Side-chain swaps in a nanobody against an ArsR-type protein

The target was an HTH arsR-type domain-containing protein from Armatimonadota, possibly just one domain of it. The site was mostly helical, with both hydrophobic and charged side chains.

Target sequence: MNDIVLLGKALSDPTRVRILHALLHSDLCVCEMVDALELGQSTLSAHLQTIRQAGIVETSRRHKMVSYSLAEEARQLIAPIFRLSEPALSADHRLTRDCSRIQERLGLRSHGQCIYGPGQLDRGEDTKK

Starting nanobody (VHH): QVQLVESGGGLVQAGGSLRLSCAASGLTFFGARMGWFRQAPGKEREFVAAIRYSGSTYYADSVKGRFTISRDNSKNTQYLQMNSLKPEDTAVYYCAAVVYPSSRYGRDFDYWGQGTQVTVSS

In silico complex, binder last:
């Protein structure tokens, strides 16, 4: 019973939905999530702690970076929710922007690993809301 | 509206190589997992290879070491490089995609191409 309540808490916030959506597509380092989701690092860390306490993510250390991934059991519970919402999600401008920025970060990896920290990218000016 | 378009099939001698391509269109493929299946005459469709959005890959045992799947996320296109082809590789090859896969190495896909014929002569 406690596991389903914690899952509900993880899904009850728009920012955490964005984080879980990103992790459904790829394992990500903190720096990649900060940059792609355009979140403050302290804000992201607080949301990740809620998600981690729910047992939804696993971490691994790759060189000097911590990578987050969805635990397999959590993916089995979360993916159907997102699949059922797929039409609305594919039309969502924030999620589309998130995914575009994730693609940029994944393209900058070296040997499958994140090498740029937060704020190390010169993206030019994209100040659209 | 999702569309998957395969190309690159054809006839090749045993020991030869082919490269299949699959271009995907539609916003729902943003971040999708892509893969290949094949179906020989009189047999059930079988899994060949898949590639996650991040570039990580997995293969059926029958093709490991001979086939390489890759993707270009900027073009929303995946590729299957098939080397050391054998007559038993003869099949219709199907491109497949899923946006929100239920497992890390799942073989359940929602969208399918029309298929492209690969024929390996002995």

All structures and binding effects described here were computed, and none was measured experimentally. Numbering runs sequentially along each chain rather than by an antibody scheme, and residues are the nanobody's unless assigned to the target. Each step was made from, and compared with, the parent sequence, meaning the best design up to then.

Step 1. Aspartate replaced Tyr100 in CDR3. The tyrosine had hydrogen-bonded to target His21, packed against target His21, Leu24, His25, Phe82, Arg83, Glu86 and Leu89, and made a backbone hydrogen bond with target Arg83. Predicted affinity was far lower, and no reliable pose emerged. A short, charged side chain probably could not fill this partly hydrophobic pocket.

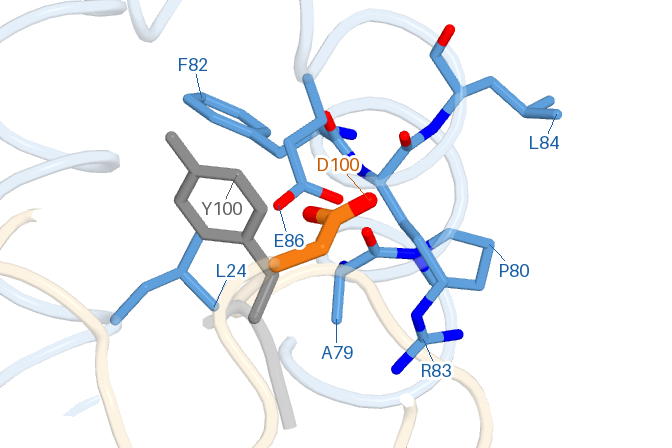
Aspartate in place of Tyr100, overlaid on the earlier pose near target Phe82 and Arg83, with the old side chain gray, the new one orange and target residues blue. In every panel, a dashed line is a polar contact in that particular model; the text goes by what most predictions agree on, which may be fewer bonds.

Step 2. Methionine went in for Tyr100, and histidine for CDR3's Arg104, which had formed a salt bridge with target Asp27 and a backbone hydrogen bond with target Glu72, while lying near the like-charged target Arg75. The pair was predicted to weaken binding greatly. The pose was uncertain; methionine lacks tyrosine's ring and hydroxyl, but either swap could have been responsible.

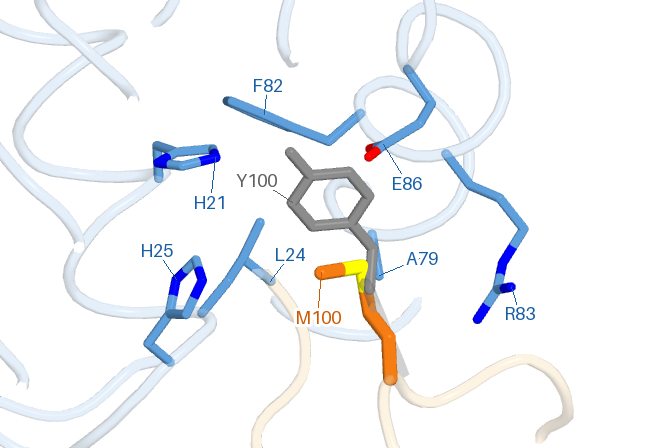
Methionine in place of Tyr100, near target His21, Leu24 and Phe82.

Step 3. Aspartate in place of the pocket-filling Tyr100 was combined with tyrosine in place of Arg104, the partner of target Asp27. This was expected to reduce affinity sharply, and it gave no dependable pose. Asp100 alone had done likewise, so little could be learned about Tyr104.

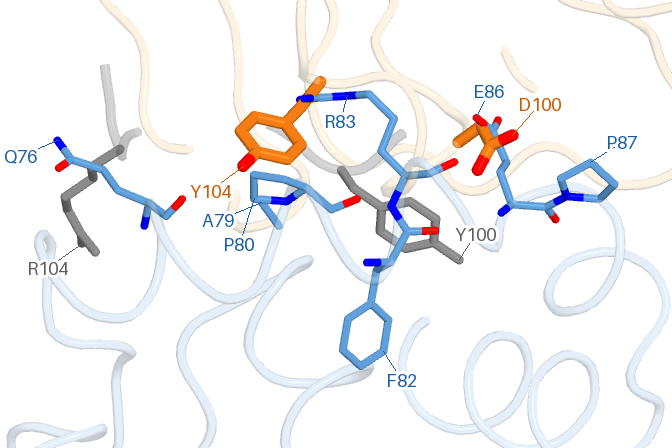
Asp100 and Tyr104 in place of tyrosine and arginine, overlaid on the earlier pose near target Phe82, Arg83 and Glu86.

Step 4. In CDR2, serine replaced Arg52, which sat near target Arg75, and glutamate replaced Tyr53, which lay against target His25 and Leu106. Predicted affinity was lower. Ser52 made no lasting contact, Glu53 kept only target His25, and Thr28 left target Ser90. Losing the ring's hydrophobic contact may have outweighed any relief of charge repulsion.

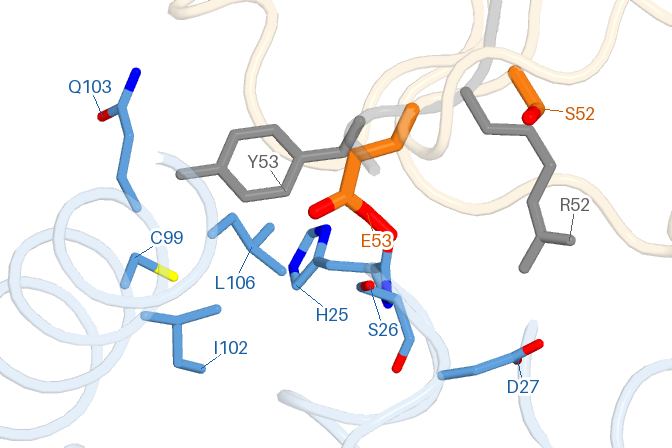
Glutamate for Tyr53 and serine for Arg52, with target His25 and Leu106.

Step 5. Isoleucine took the place of Arg52, the neighbor of target Arg75, and tyrosine that of CDR3's Pro101, which had grazed target Leu24, Arg75, Ala79 and Arg83. Together they were predicted to weaken binding severely. The nanobody could not be placed with confidence. Removing proline may have loosened the loop beside Tyr100, though the swaps were not separated.

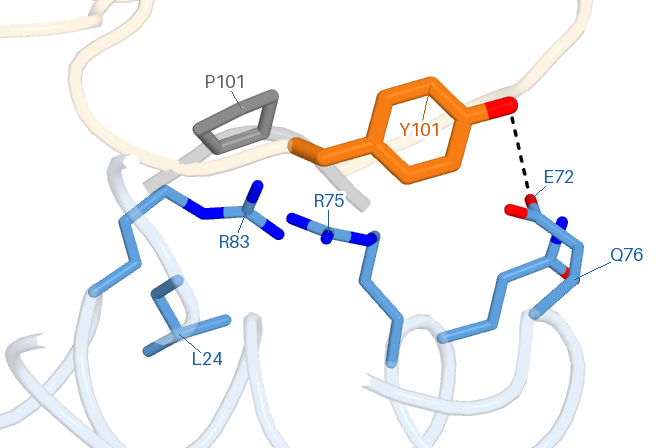
Tyrosine in place of Pro101, near target Leu24, Arg75 and Arg83.

Step 6. Glutamate in place of Tyr53, which touched target His25 and Leu106, was paired with phenylalanine in place of CDR3's Val99, which touched target Glu86. The combination was expected to reduce affinity. Phe99 kept its predecessor's contact, whereas Glu53 again lost target Leu106, making it the likelier cause.

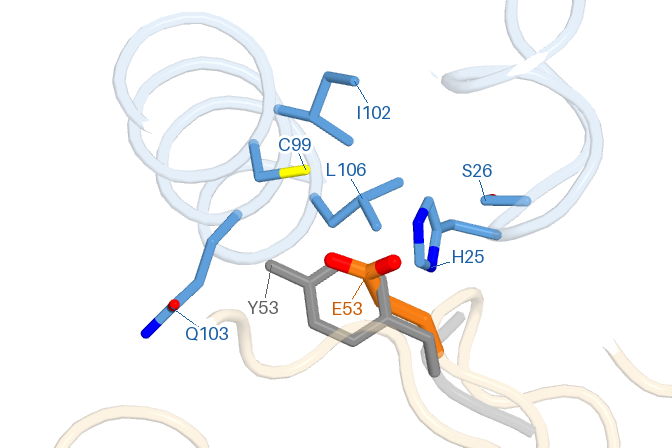
Glutamate in place of Tyr53, with target His25 and Leu106.

Step 7. Arginine replaced Tyr100 in its pocket, and leucine replaced Tyr111, a CDR3 residue hydrogen-bonded to target Glu86. Predicted affinity was much lower, with no trustworthy pose. Arginine would have brought positive charge next to target Arg83, and leucine could not supply the hydrogen bond; either may have mattered.

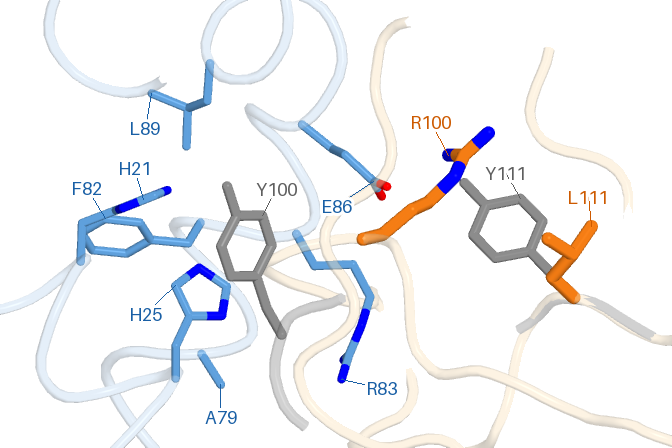
Arginine for Tyr100 and leucine for Tyr111, overlaid on the earlier pose near target Arg83 and Glu86.

Step 8. Leucine stood in for Val99, beside target Glu86, and serine for Arg104, which had engaged target Asp27 and Glu72. These swaps were predicted to strengthen binding, and the variant became the parent sequence. Leu99 still packed against target Glu86. Ser104 gave up the salt bridge but added a second hydrogen bond to target Glu72, while Asp108 gained a salt bridge with target Arg83. Less positive charge near target Arg75 plausibly helped, although neither swap was tested alone.

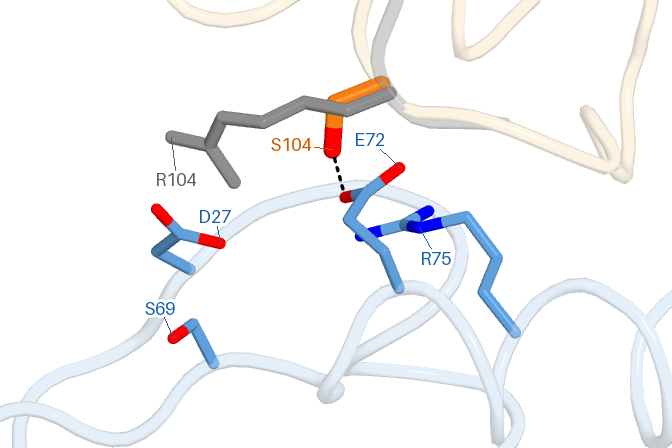
Serine in place of Arg104, with target Asp27, Glu72 and Arg75.

Step 9. The single swap was glutamate in place of Pro101, which only brushed target Leu24, Arg75, Ala79 and Arg83. Predicted affinity was far lower. Glu101 packed against target Arg75, but the Asp108 salt bridge to target Arg83 and the Tyr111 hydrogen bond to target Glu86 both disappeared. These losses further along CDR3 suggested that proline's rigid ring had been shaping the loop.

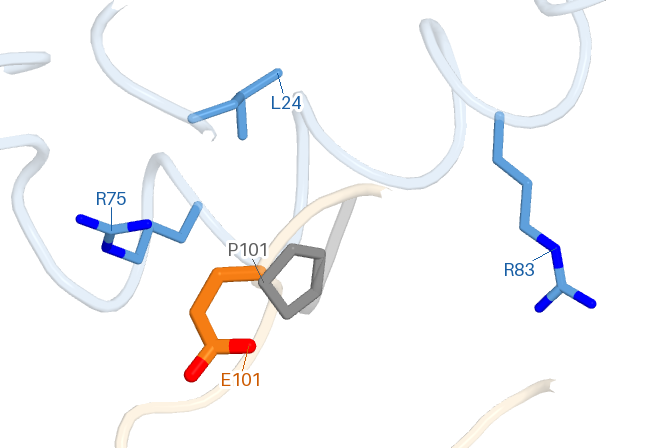
Glutamate in place of Pro101, near target Leu24, Arg75 and Arg83.

Step 10. Glutamate replaced Arg107, a CDR3 residue without a persistent target contact. The charge reversal was expected to reduce affinity. Glu107 made no stable contact either; in CDR1, Phe30 gained target Cys99 and Ser100, while Ala32 lost target His25. These shifts did not clearly explain the result.

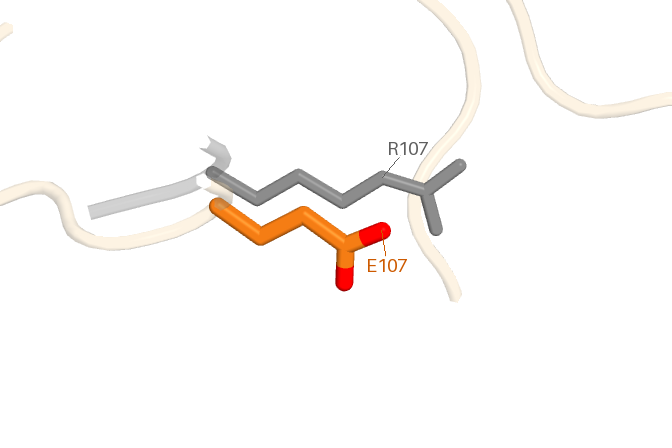
Glutamate in place of Arg107, with no target residue near enough to draw.

Step 11. Asparagine went in for Tyr100, whose pocket now included target Ala79, and phenylalanine for Tyr111, the hydrogen-bond partner of target Glu86. The pair was predicted to weaken binding markedly, leaving the pose unresolved. Asparagine was probably too small for the pocket, though the missing hydroxyl at 111 may have contributed.

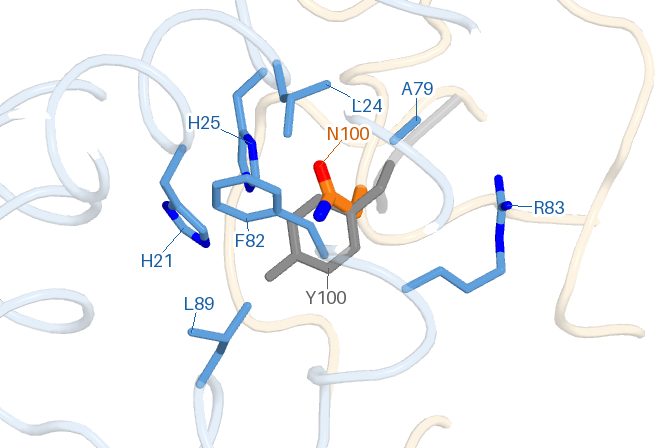
Asparagine in place of Tyr100, overlaid on the earlier pose near target His21, Leu24 and Phe82.

Step 12. Alanine in place of CDR1's Gly31 accompanied glutamate in place of Arg107; neither old residue had touched the target consistently. Predicted affinity was higher, and both swaps entered the parent sequence. Neither new residue made steady contact, but Phe30 gained target His25, Cys99 and Ile102, while Leu99 eased away from target Glu86. Since Glu107 alone had been unfavorable, Ala31 evidently made the difference, perhaps by stiffening the backbone next to Phe30.

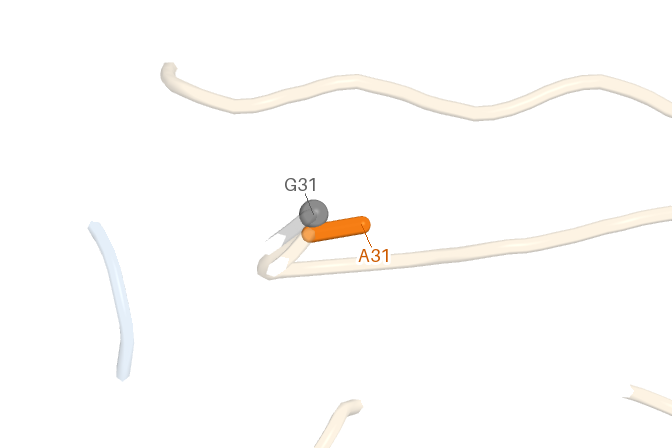
Alanine in place of Gly31, with no target residue within drawing range.

Step 13. Tryptophan replaced Pro101, still in only light contact with target Leu24, Arg75, Ala79 and Arg83. This was expected to reduce affinity substantially. Yet Trp101 packed against target Arg75 and made a backbone hydrogen bond with it, and Leu99 regained target Glu86. The added contacts did not account for the loss, which again suggested a structural role for proline.

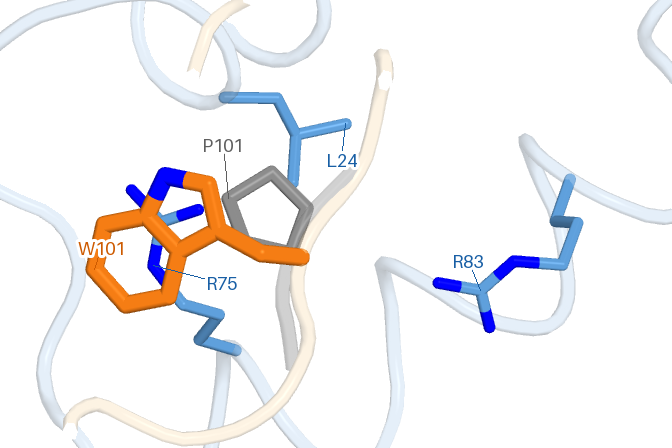
Tryptophan in place of Pro101, near target Leu24, Arg75 and Arg83.

Step 14. Leucine was put in place of Asp110 in CDR3, which had packed against target Arg83 and formed a salt bridge with it. The swap was predicted to weaken binding. Leu110 held no steady contact, so the charge pairing had probably been useful.

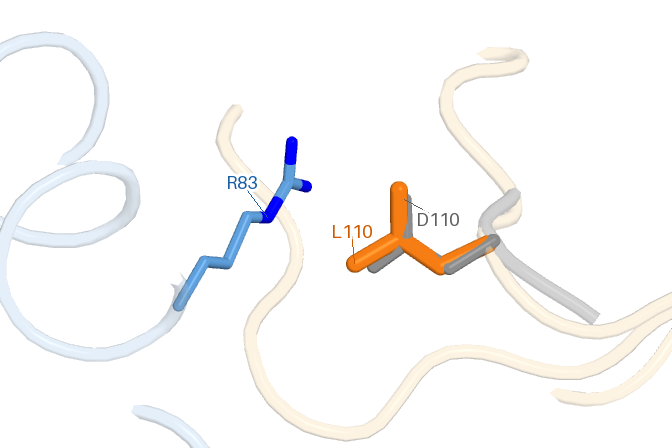
Leucine in place of Asp110, beside target Arg83.

Step 15. Tyrosine replaced Leu99, which by then only skimmed target Leu24, His25 and Glu86. This swap was expected to enhance affinity and was carried into the parent sequence. Tyr99 packed against target Glu86, Phe29 gained target Thr96, and Tyr100 gained target Leu89. The larger ring probably filled the space better, enough to offset Tyr53 leaving target Gln103 and Arg33 approaching target Arg75.

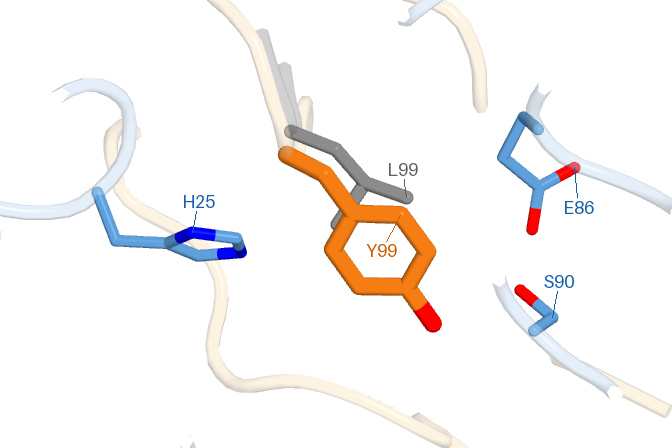
Tyrosine in place of Leu99, with target His25, Glu86 and Ser90.

Step 16. Leucine replaced Phe30, which lay against target His25, Ile102, Gln103 and Leu106, and asparagine replaced CDR3's Ser102, which had faint contacts around target Arg75 and Arg83. Predicted affinity was lower. Leu30 kept only target Gln103, and Phe29 lost target Leu89 and Leu95. Asn102 hydrogen-bonded to target Arg83 and Tyr53 picked up contacts, but these apparently could not make up for the thinner CDR1 packing.

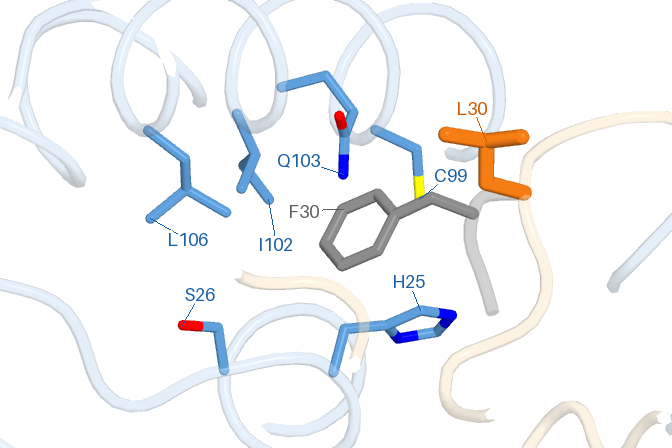
Leucine in place of Phe30, near target His25, Ile102, Gln103 and Leu106.

Step 17. Valine went in for CDR3's Ser103, which brushed target Glu72, Arg75 and Gln76, and leucine for Tyr111, hydrogen-bonded to target Glu86. The two were predicted to weaken binding greatly. No credible pose remained; the lost hydrogen bond and a greasier residue beside a polar patch were both possible causes.

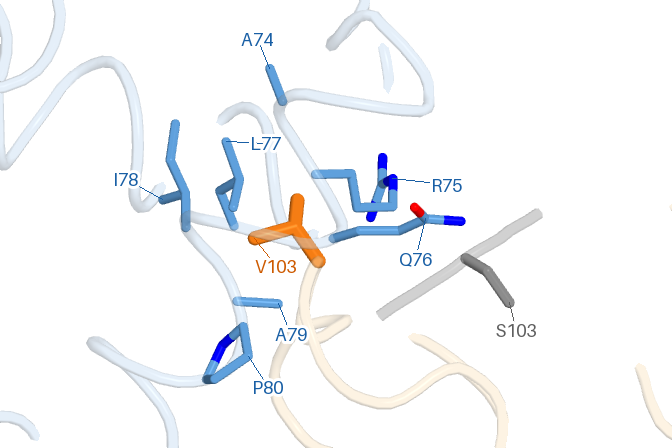
Valine in place of Ser103, overlaid on the earlier pose near target Arg75 and Gln76.

The best design came from step 15 and carried Ala31, Tyr99, Ser104 and Glu107. Its predicted affinity was far higher than the starting nanobody's, and its interface was modelled with confidence.

Final sequence: QVQLVESGGGLVQAGGSLRLSCAASGLTFFAARMGWFRQAPGKEREFVAAIRYSGSTYYADSVKGRFTISRDNSKNTQYLQMNSLKPEDTAVYYCAAVYYPSSSYGEDFDYWGQGTQVTVSS

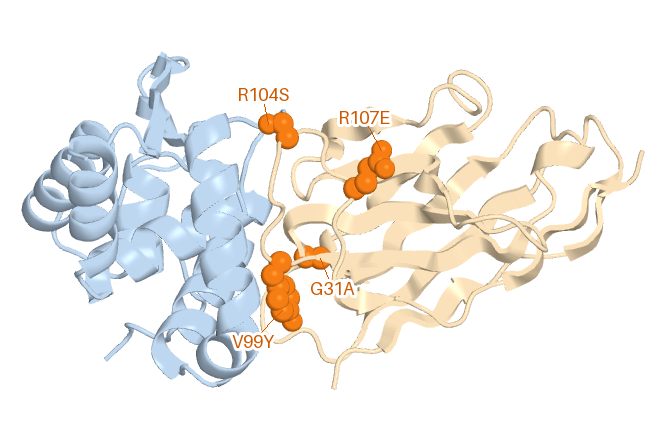
The final complex, with the target pale blue, the nanobody pale orange and the changed side chains as orange spheres.

The predictions favored aromatic packing: Tyr100 in the pocket around target His21, Leu24 and Phe82, Tyr99 against target Glu86, Phe29 against target Leu89 and Leu95, and Phe30 and Tyr53 toward target Leu106. On the polar side, they favored acidic residues at 108 and 110 facing target Arg83, a small hydrogen-bonding residue at 104 facing target Glu72, and Tyr111 bonded to target Glu86. Proline at 101 and alanine at 31 seemed to contribute through loop shape.

They argued most clearly against aspartate at 100, glutamate or tryptophan at 101, leucine at 110, and Glu107 without Ala31. Other replacements of Tyr100, and those of Phe30, Tyr53 and Tyr111, also looked best avoided, though that evidence came only from paired swaps.